The target is a single-strand nucleic acid binding transcription factor from Bacilli, or possibly one domain of it. The site addressed by the nanobody binder is mostly helical and mixes hydrophobic with charged side chains.

Target sequence: MRTLYDVQQLLKRFGIYVYIGKRIWDIELMMVELKKLHENGLIENDEYLPALLILKQEHRKEDEQTKE

Starting nanobody: QVQLQESGGGLVQPGGSLRLSCAASGFSSDYDVMSWVRQAPGEGREWVSYIMVFTGSTYYADSVKGRFTIARDNVKNTLYLLMDSLKSDDTAVYYCARTDLRYMRPDGVSGIDVWGQGTQVTVSS

This is the structural model for those sequences.
Amino acid sequence: MRTLYDVQQLLKRFGIYVYIGKRIWDIELMMVELKKLHENGLIENDEYLPALLILKQEHRKEDEQTKE
Amino acid sequence: QVQLQESGGGLVQPGGSLRLSCAASGFSSDYDVMSWVRQAPGEGREWVSYIMVFTGSTYYADSVKGRFTIARDNVKNTLYLLMDSLKSDDTAVYYCARTDLRYMRPDGVSGIDVWGQGTQVTVSS
């Protein structure tokens, strides 16, 4: 698990397709969906925590690009 | 049944400040995006600011960055817009609004599914 694409593929295995059309919004929605999978017991910490770290890193990077 | 009610509008001099409030009832969702949208006389509706309820992340239109602050009280489910350094260009009806994150649109307005009634802000000397 190393990229935003890998998180997208994890969500896709559960039929979750995140594609609102703006990168920051896609990241926000991925965070919501990922947490819901974890809370419902569909993924464990060994998948959840690496994916969440990637989403947080990508969120911070995207905010820095739009912050100016 | 989601309902939104704004308050706090009024007449203020340039350089002044106002705080708008929006009481939200009948909803709670991790998909909630709460926003402020304004409409100046003779203009279309323009998004001002929004907050992602799940993460708490806040976003601002360039025209209000550094002057306006959006905030949400998690306990009361109340949305605020703190407006500082007001200019005549800020004169508008201000709406509280809700969007489901899954249906956000690039213009920041077309995806809104719940609107408040609006509150008038007038900046005039």
């Amino acid at each position: 698990m190393r990229t935003l694409y890998d998180v997208q593929q994890l969500l896709k295995r559960f039929g979750i397709y995140v594609y609102i059309g703006k990168r920051i919004w896609d990241i926000e929605l991925m965070m919501v969906e990922l947490k819901k999978l974890h809370e419902n017991g569909l993924i464990e910490n060994d998948e959840y925590l690496p994916a969440l770290l990637i989403l947080k890193q990508e969120h911070r990077k995207e905010d820095e690009q739009t912050k100016e | 049944q989601v309902q939104l009610q704004e308050s706090g509008g009024g007449l203020v001099q340039p350089g002044g400040s106002l705080r708008l409030s929006c009481a939200a009832s009948g909803f709670s969702s991790d998909y909630d995006v709460m926003s402020w949208v304004r409409q100046a006389p003779g203009e279309g509706r323009e998004w001002v600011s929004y907050i992602m309820v799940f993460t708490g992340s806040t976003y601002y239109a360039d025209s209000v960055k550094g002057r306006f602050t959006i905030a949400r009280d998690n306990v009361k489910n109340t949305l605020y817009l703190l407006m500082d350094s007001l200019k005549s260009d800020d004169t508008a009806v201000y709406y509280c609004a809700r969007t489901d994150l899954r249906y956000m649109r690039p213009d920041g307005v077309s995806g809104i599914d719940v609107w408040g009634q609006g509150t008038q802000v007038t900046v005039s000397s």

Numbering is sequential along each chain, not by an antibody scheme, and residues belong to the binder unless marked as the target's. At the start, CDR1 lies against target Leu29, Val32, Glu33 and Lys36. CDR2 hydrogen-bonds to target Trp25, Glu28 and His59, while CDR3 covers target Ile20, Trp25, Glu28 and Leu29. Every structure and outcome here is computed, and none has been checked by experiment.

## Variant 1: T99A

Does T99A, in CDR3, do anything to predicted binding?

Prediction: Yes, it weakens it, so the starting design remains the current lead. Neither side chain touches the target steadily, so contacts do not explain the loss. Threonine's branched side chain may help shape the loop.

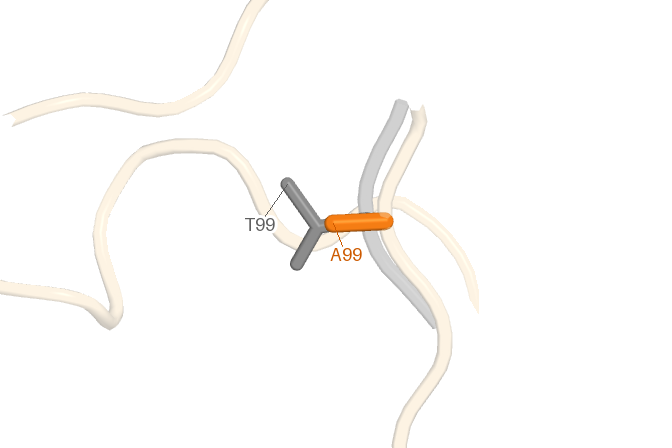
T99A, with no target residue near enough to draw; close-ups show old side chains in gray, new ones in orange and target residues in blue. Only one of the repeated predictions is pictured each time, with dashes for its possible hydrogen bonds; some don't hold up in repeat predictions, and the text doesn't count them.

## Variant 2: Y31M

Judge Y31M, in CDR1: does modelled binding drop?

Prediction: No, it holds about steady, and the mutation is not kept. Methionine still meets target Leu29 and Val32 but gives up target Lys36 and the hydrogen bond to target Glu33. Asp30 gains contact with target Val32, which may compensate, and CDR2's hydrogen bonds rearrange.

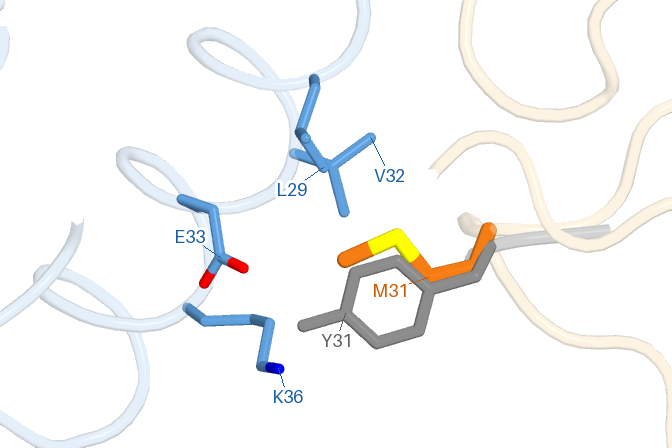
Y31M beside target Leu29, Val32, Glu33 and Lys36.

## Variant 3: L101T, R102I, P106L

Are L101T, R102I and P106L together an improvement or a regression?

Prediction: A large regression, with no reliable pose. Leu101 and Arg102 both rest on target Leu29 in the current lead, while Pro106 only grazes target Trp25. Disturbed CDR3 packing is a plausible cause, but no single mutation can be blamed.

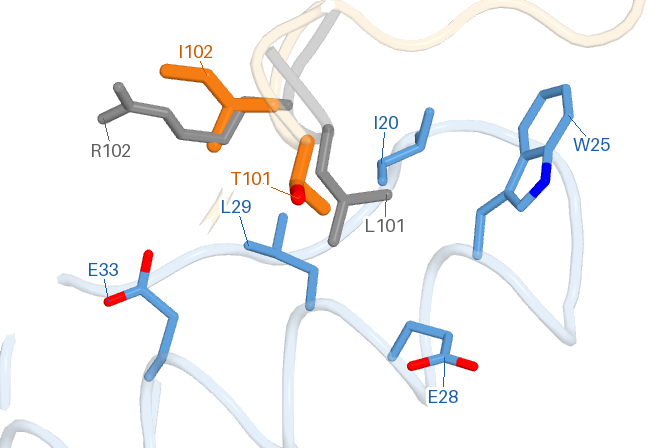
L101T and R102I, overlaid on the earlier pose, near target Ile20, Trp25 and Leu29.

## Variant 4: M52F, F54S, Y59F

Is the CDR2 variant M52F, F54S, Y59F expected to bind worse?

Prediction: Yes, worse. Phe52 preserves the contacts with target Trp25 and Glu28, but little Ser54 loses most of Phe54's packing against target Met31, Val32 and Lys35. Phe59 lacks tyrosine's hydroxyl and loses the hydrogen bonds to target Glu28 and His59. Either loss could matter.

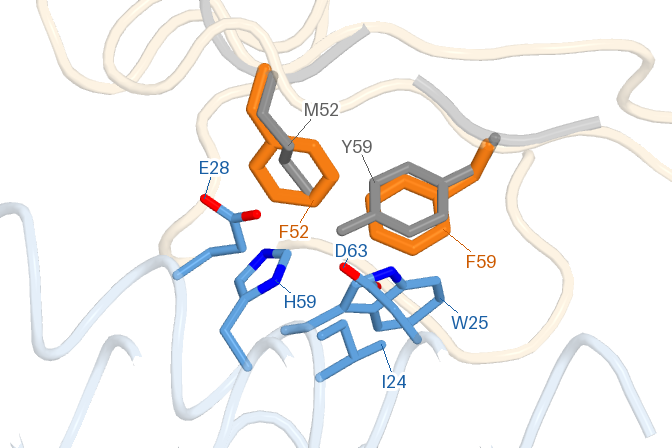
Y59F and M52F with target Ile24, Trp25, Glu28 and His59.

## Variant 5: Y31W, F54D

Do Y31W and F54D change computed binding at all?

Prediction: Yes, they weaken it greatly, and no dependable pose emerges. Both original rings lie against target Val32. Tryptophan may be too bulky there, and charged aspartate is probably a poor partner for a hydrophobic patch.

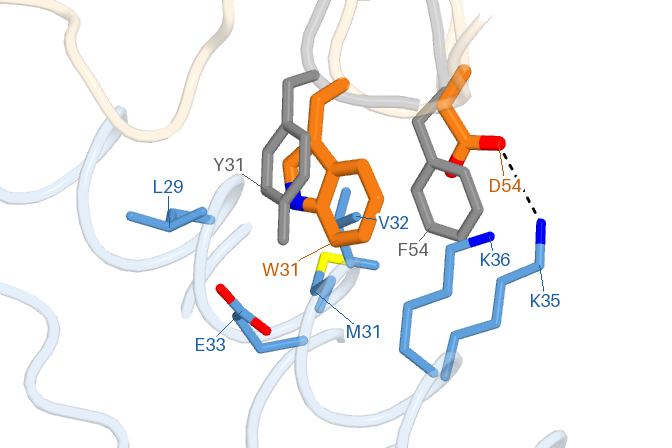
Y31W and F54D around target Leu29, Met31, Val32 and Lys35.

## Variant 6: Y50E, Y59H

Consider Y50E with Y59H: does predicted binding drop?

Prediction: Yes, it drops. Glu50 keeps the hydrogen bond to target Trp25 and adds packing, while the binder's His59 stays on target Ile24 but forms no hydrogen bond to target Glu28 or His59. The new charge in the interface or those missing bonds may be responsible.

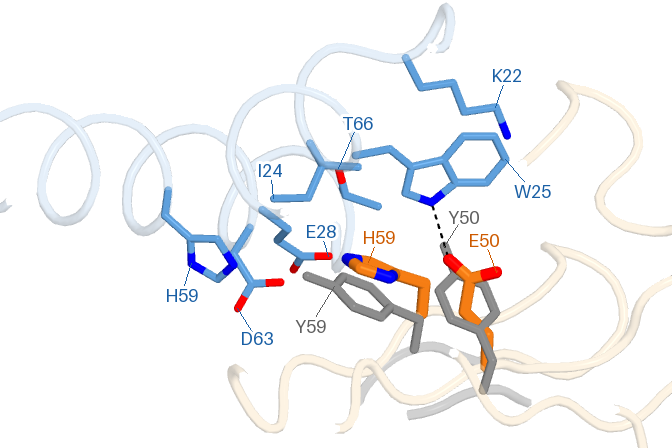
Y59H and Y50E near target Ile24, Trp25, Glu28 and His59.

## Variant 7: Y31K, M52I

Is Y31K with M52I an improvement or a regression over the current lead?

Prediction: A regression. Lys31 forms a salt bridge with target Glu33, but it leaves target Val32 and sits near the like charge of target Lys36. Ile52 retains target Glu28 and loses target Trp25. The salt bridge apparently cannot offset these costs.

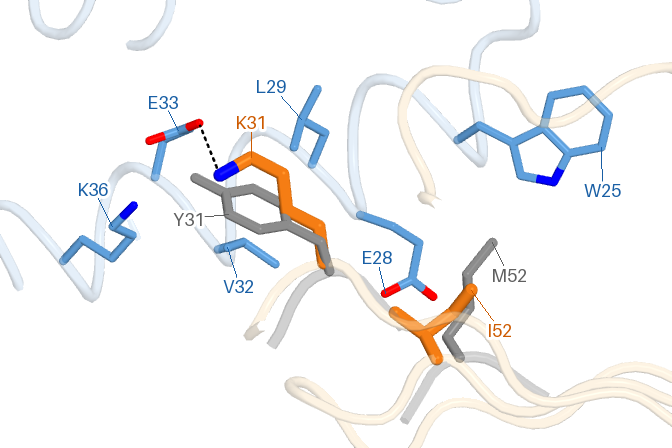
Y31K and M52I with target Trp25, Glu28, Glu33 and Lys36.

## Variant 8: G108L

Is G108L, in CDR3, expected to bind the target worse?

Prediction: No, better, and it becomes the current lead. Glycine makes no steady contact, whereas leucine reaches target Trp25, whose broad ring probably suits a hydrophobic neighbour. Tyr59 also shifts from target Ile24, Glu28 and His59 to hydrogen-bond with target Asp63 and touch target Lys67.

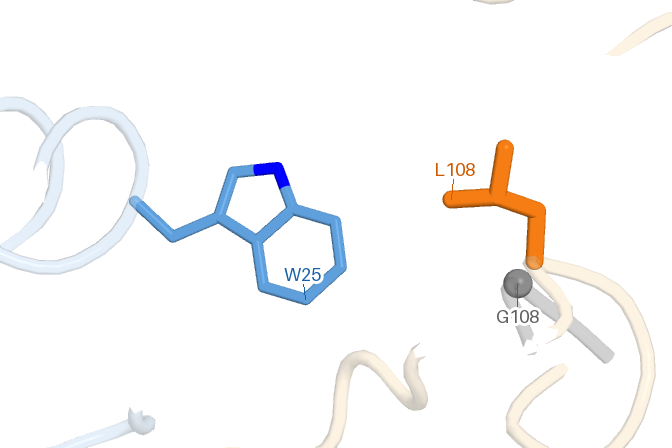
G108L beside target Trp25.

## Variant 9: Y31I, M52K, L101W

Do Y31I, M52K and L101W do anything to modelled binding?

Prediction: Yes, they weaken it sharply, leaving no trustworthy pose. Isoleucine cannot supply Tyr31's hydrogen bond, and lysine brings charge where Met52 meets target Trp25. Tryptophan may also overfill Leu101's place among target Ile20, Trp25, Glu28 and Leu29.

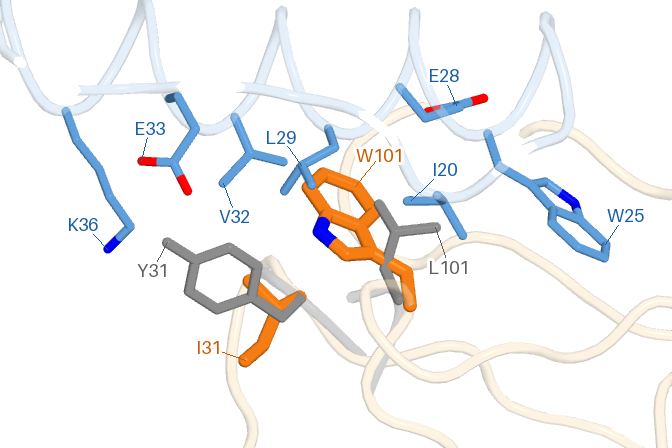
L101W and Y31I, overlaid on the earlier pose, near target Ile20, Leu29 and Glu33.

## Variant 10: F54Y, T55D, L101Y

Judge F54Y, T55D and L101Y together: does computed binding drop?

Prediction: Yes, steeply, and the binder cannot be placed with confidence. Thr55 hydrogen-bonds to target Glu28, which would likely repel an aspartate. The two tyrosines also add bulk and hydroxyl groups where nonpolar side chains pack.

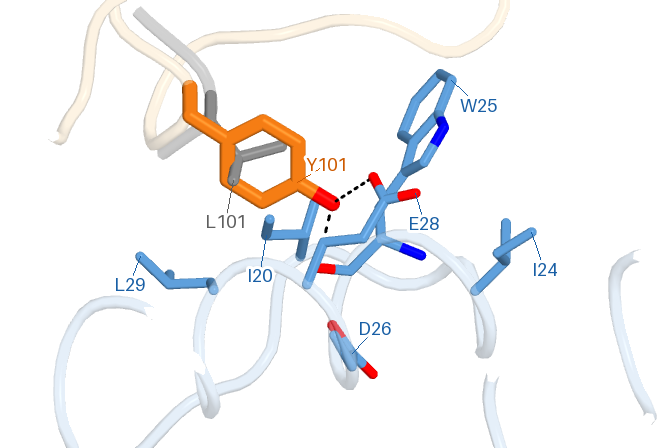
L101Y among target Ile20, Trp25, Glu28 and Leu29.

## Variant 11: F54W, T58W

In predicted binding, is F54W with T58W an improvement or a regression?

Prediction: A large regression. Trp54 keeps target Val32 and Lys35 but loses target Met31, and Trp58 lacks Thr58's backbone hydrogen bond to target Lys67. Although Asp30 gains a salt bridge to target Lys36, Met52 and Leu101 both leave target Trp25, suggesting that the big rings shift the binder.

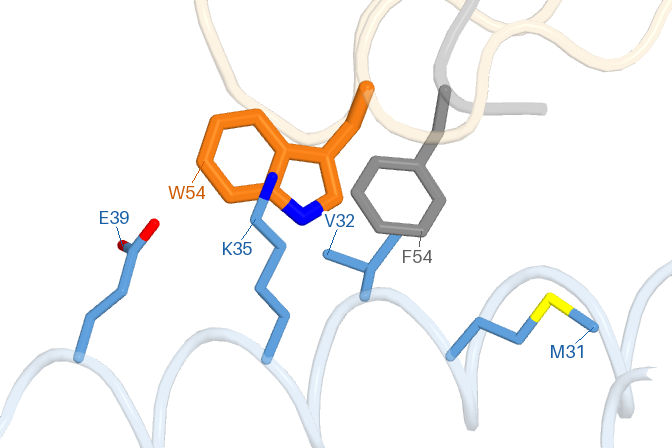
F54W beside target Met31, Val32, Lys35 and Glu39.

## Variant 12: M52F, T99I

Is M52F with T99I expected to bind worse?

Prediction: No, better, and both mutations join the current lead. The contacts offer little explanation: Phe52 meets target Trp25 and Glu28 as methionine does, Ile99 makes no steady contact, and Leu101 loses target Trp25. An aromatic fit or firmer support for CDR3 could help, but neither mutation is tested alone.

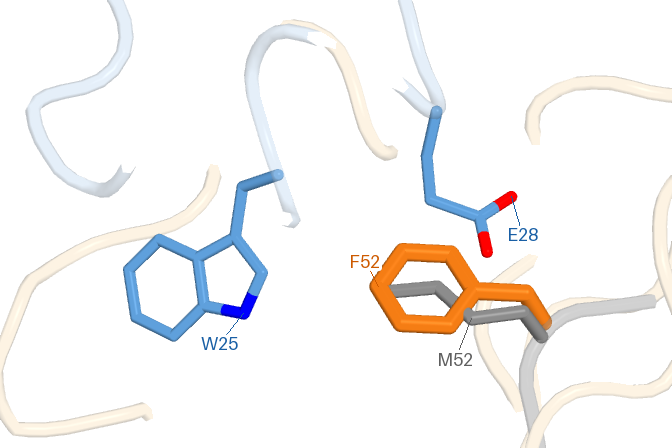
M52F with target Trp25 and Glu28.

## Variant 13: M34L, F54L, L101I

Do M34L, F54L and L101I affect modelled binding at all?

Prediction: Yes, they strengthen it, and all three are carried forward. Leu54 preserves the packing against target Met31, Val32 and Lys35, while Ile101 keeps target Glu28 and Leu29 but loses target Ile20. Position 34 has no steady contact either way, and Asp30 nears the like charge of target Glu39. These contacts do not explain the gain, which may reflect a subtler fit.

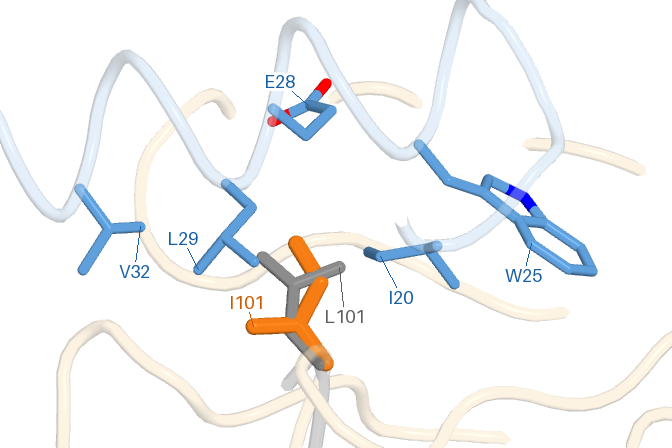
L101I among target Ile20, Trp25, Glu28 and Leu29.

## Variant 14: F52R, Y59S, L108T

Consider F52R, Y59S and L108T: does predicted binding drop?

Prediction: Yes, it falls heavily, with no credible pose. Phe52 and Leu108, both hydrophobic partners of target Trp25, become charged or polar. Serine is probably also too short to reach target Asp63 as Tyr59 does.

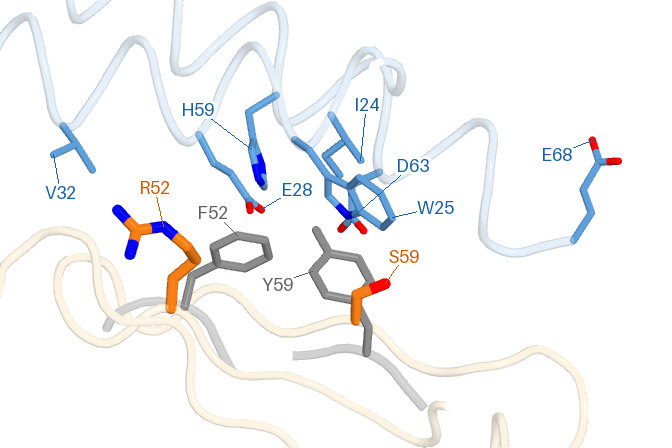
F52R and Y59S near target Trp25, Glu28, His59 and Asp63.

## Variant 15: S57F

Is S57F, in CDR2, an improvement or a regression over the current lead?

Prediction: A large regression. Ser57 hydrogen-bonds to target Glu28 and His59, whereas phenylalanine only leans on that histidine. Thr55 also loses target Met31, and Tyr59 loses target Asp63. The ring seems both to remove a polar anchor and to displace its neighbours.

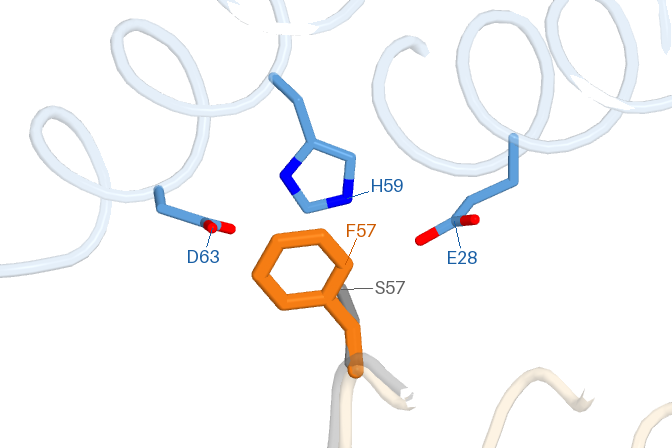
S57F beside target Glu28, His59 and Asp63.

## Variant 16: Y31L, L54Q

Is Y31L with L54Q expected to bind the target worse?

Prediction: Yes, far worse. Each position keeps only target Val32, so contacts with target Leu29, Met31, Glu33, Lys35 and Lys36 fall away from this pair. Ser57 also loses its hydrogen bond to target Glu28. Leucine likely lacks tyrosine's reach, and glutamine may be too polar for this patch.

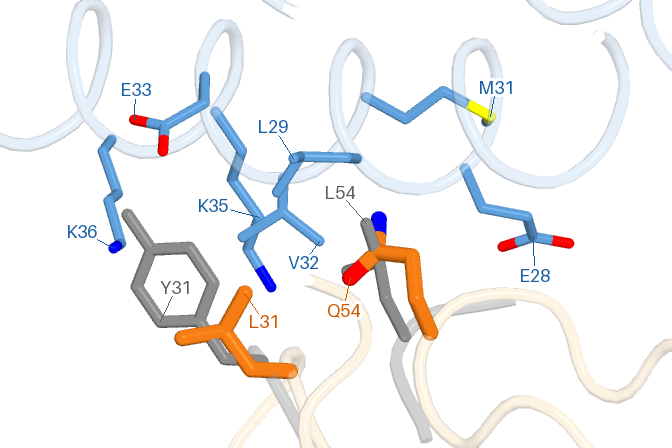
Y31L and L54Q with target Leu29, Met31, Val32, Glu33 and Lys35.

## What the predictions favor

The best design is variant 13, carrying M34L, M52F, F54L, T99I, L101I and G108L. It is predicted to bind far better than the start, with a confidently modelled interface.

Final sequence: QVQLQESGGGLVQPGGSLRLSCAASGFSSDYDVLSWVRQAPGEGREWVSYIFVLTGSTYYADSVKGRFTIARDNVKNTLYLLMDSLKSDDTAVYYCARIDIRYMRPDLVSGIDVWGQGTQVTVSS

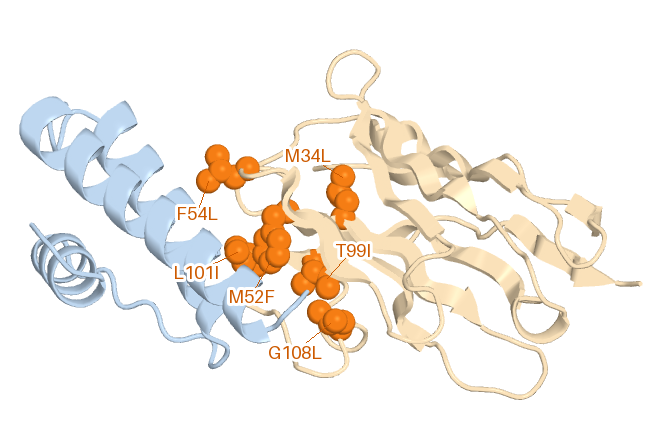
The final complex, with the target pale blue, the binder pale orange and side chains that differ from the start as orange spheres.

The predictions favor hydrophobic cover for target Trp25 from Phe52, Met104 and Leu108, alongside a hydrogen bond from Tyr50. Further along the helix, they favor medium-sized nonpolar side chains: Ile101 on target Leu29, and Leu54 on target Met31 and Val32. Tyr31 spans the neighbouring surface, though methionine does about as well. Small hydroxyl-bearing residues at 55 and 57 suit target Glu28, Tyr59 reaches target Asp63, and a branched residue at 99 may support CDR3.

The predictions argue most directly against phenylalanine at 57 and alanine at 99. On the less certain evidence of combined mutations, they also disfavor charge at 52 or 55, polar or oversized residues at 54, and large aromatic rings at 101.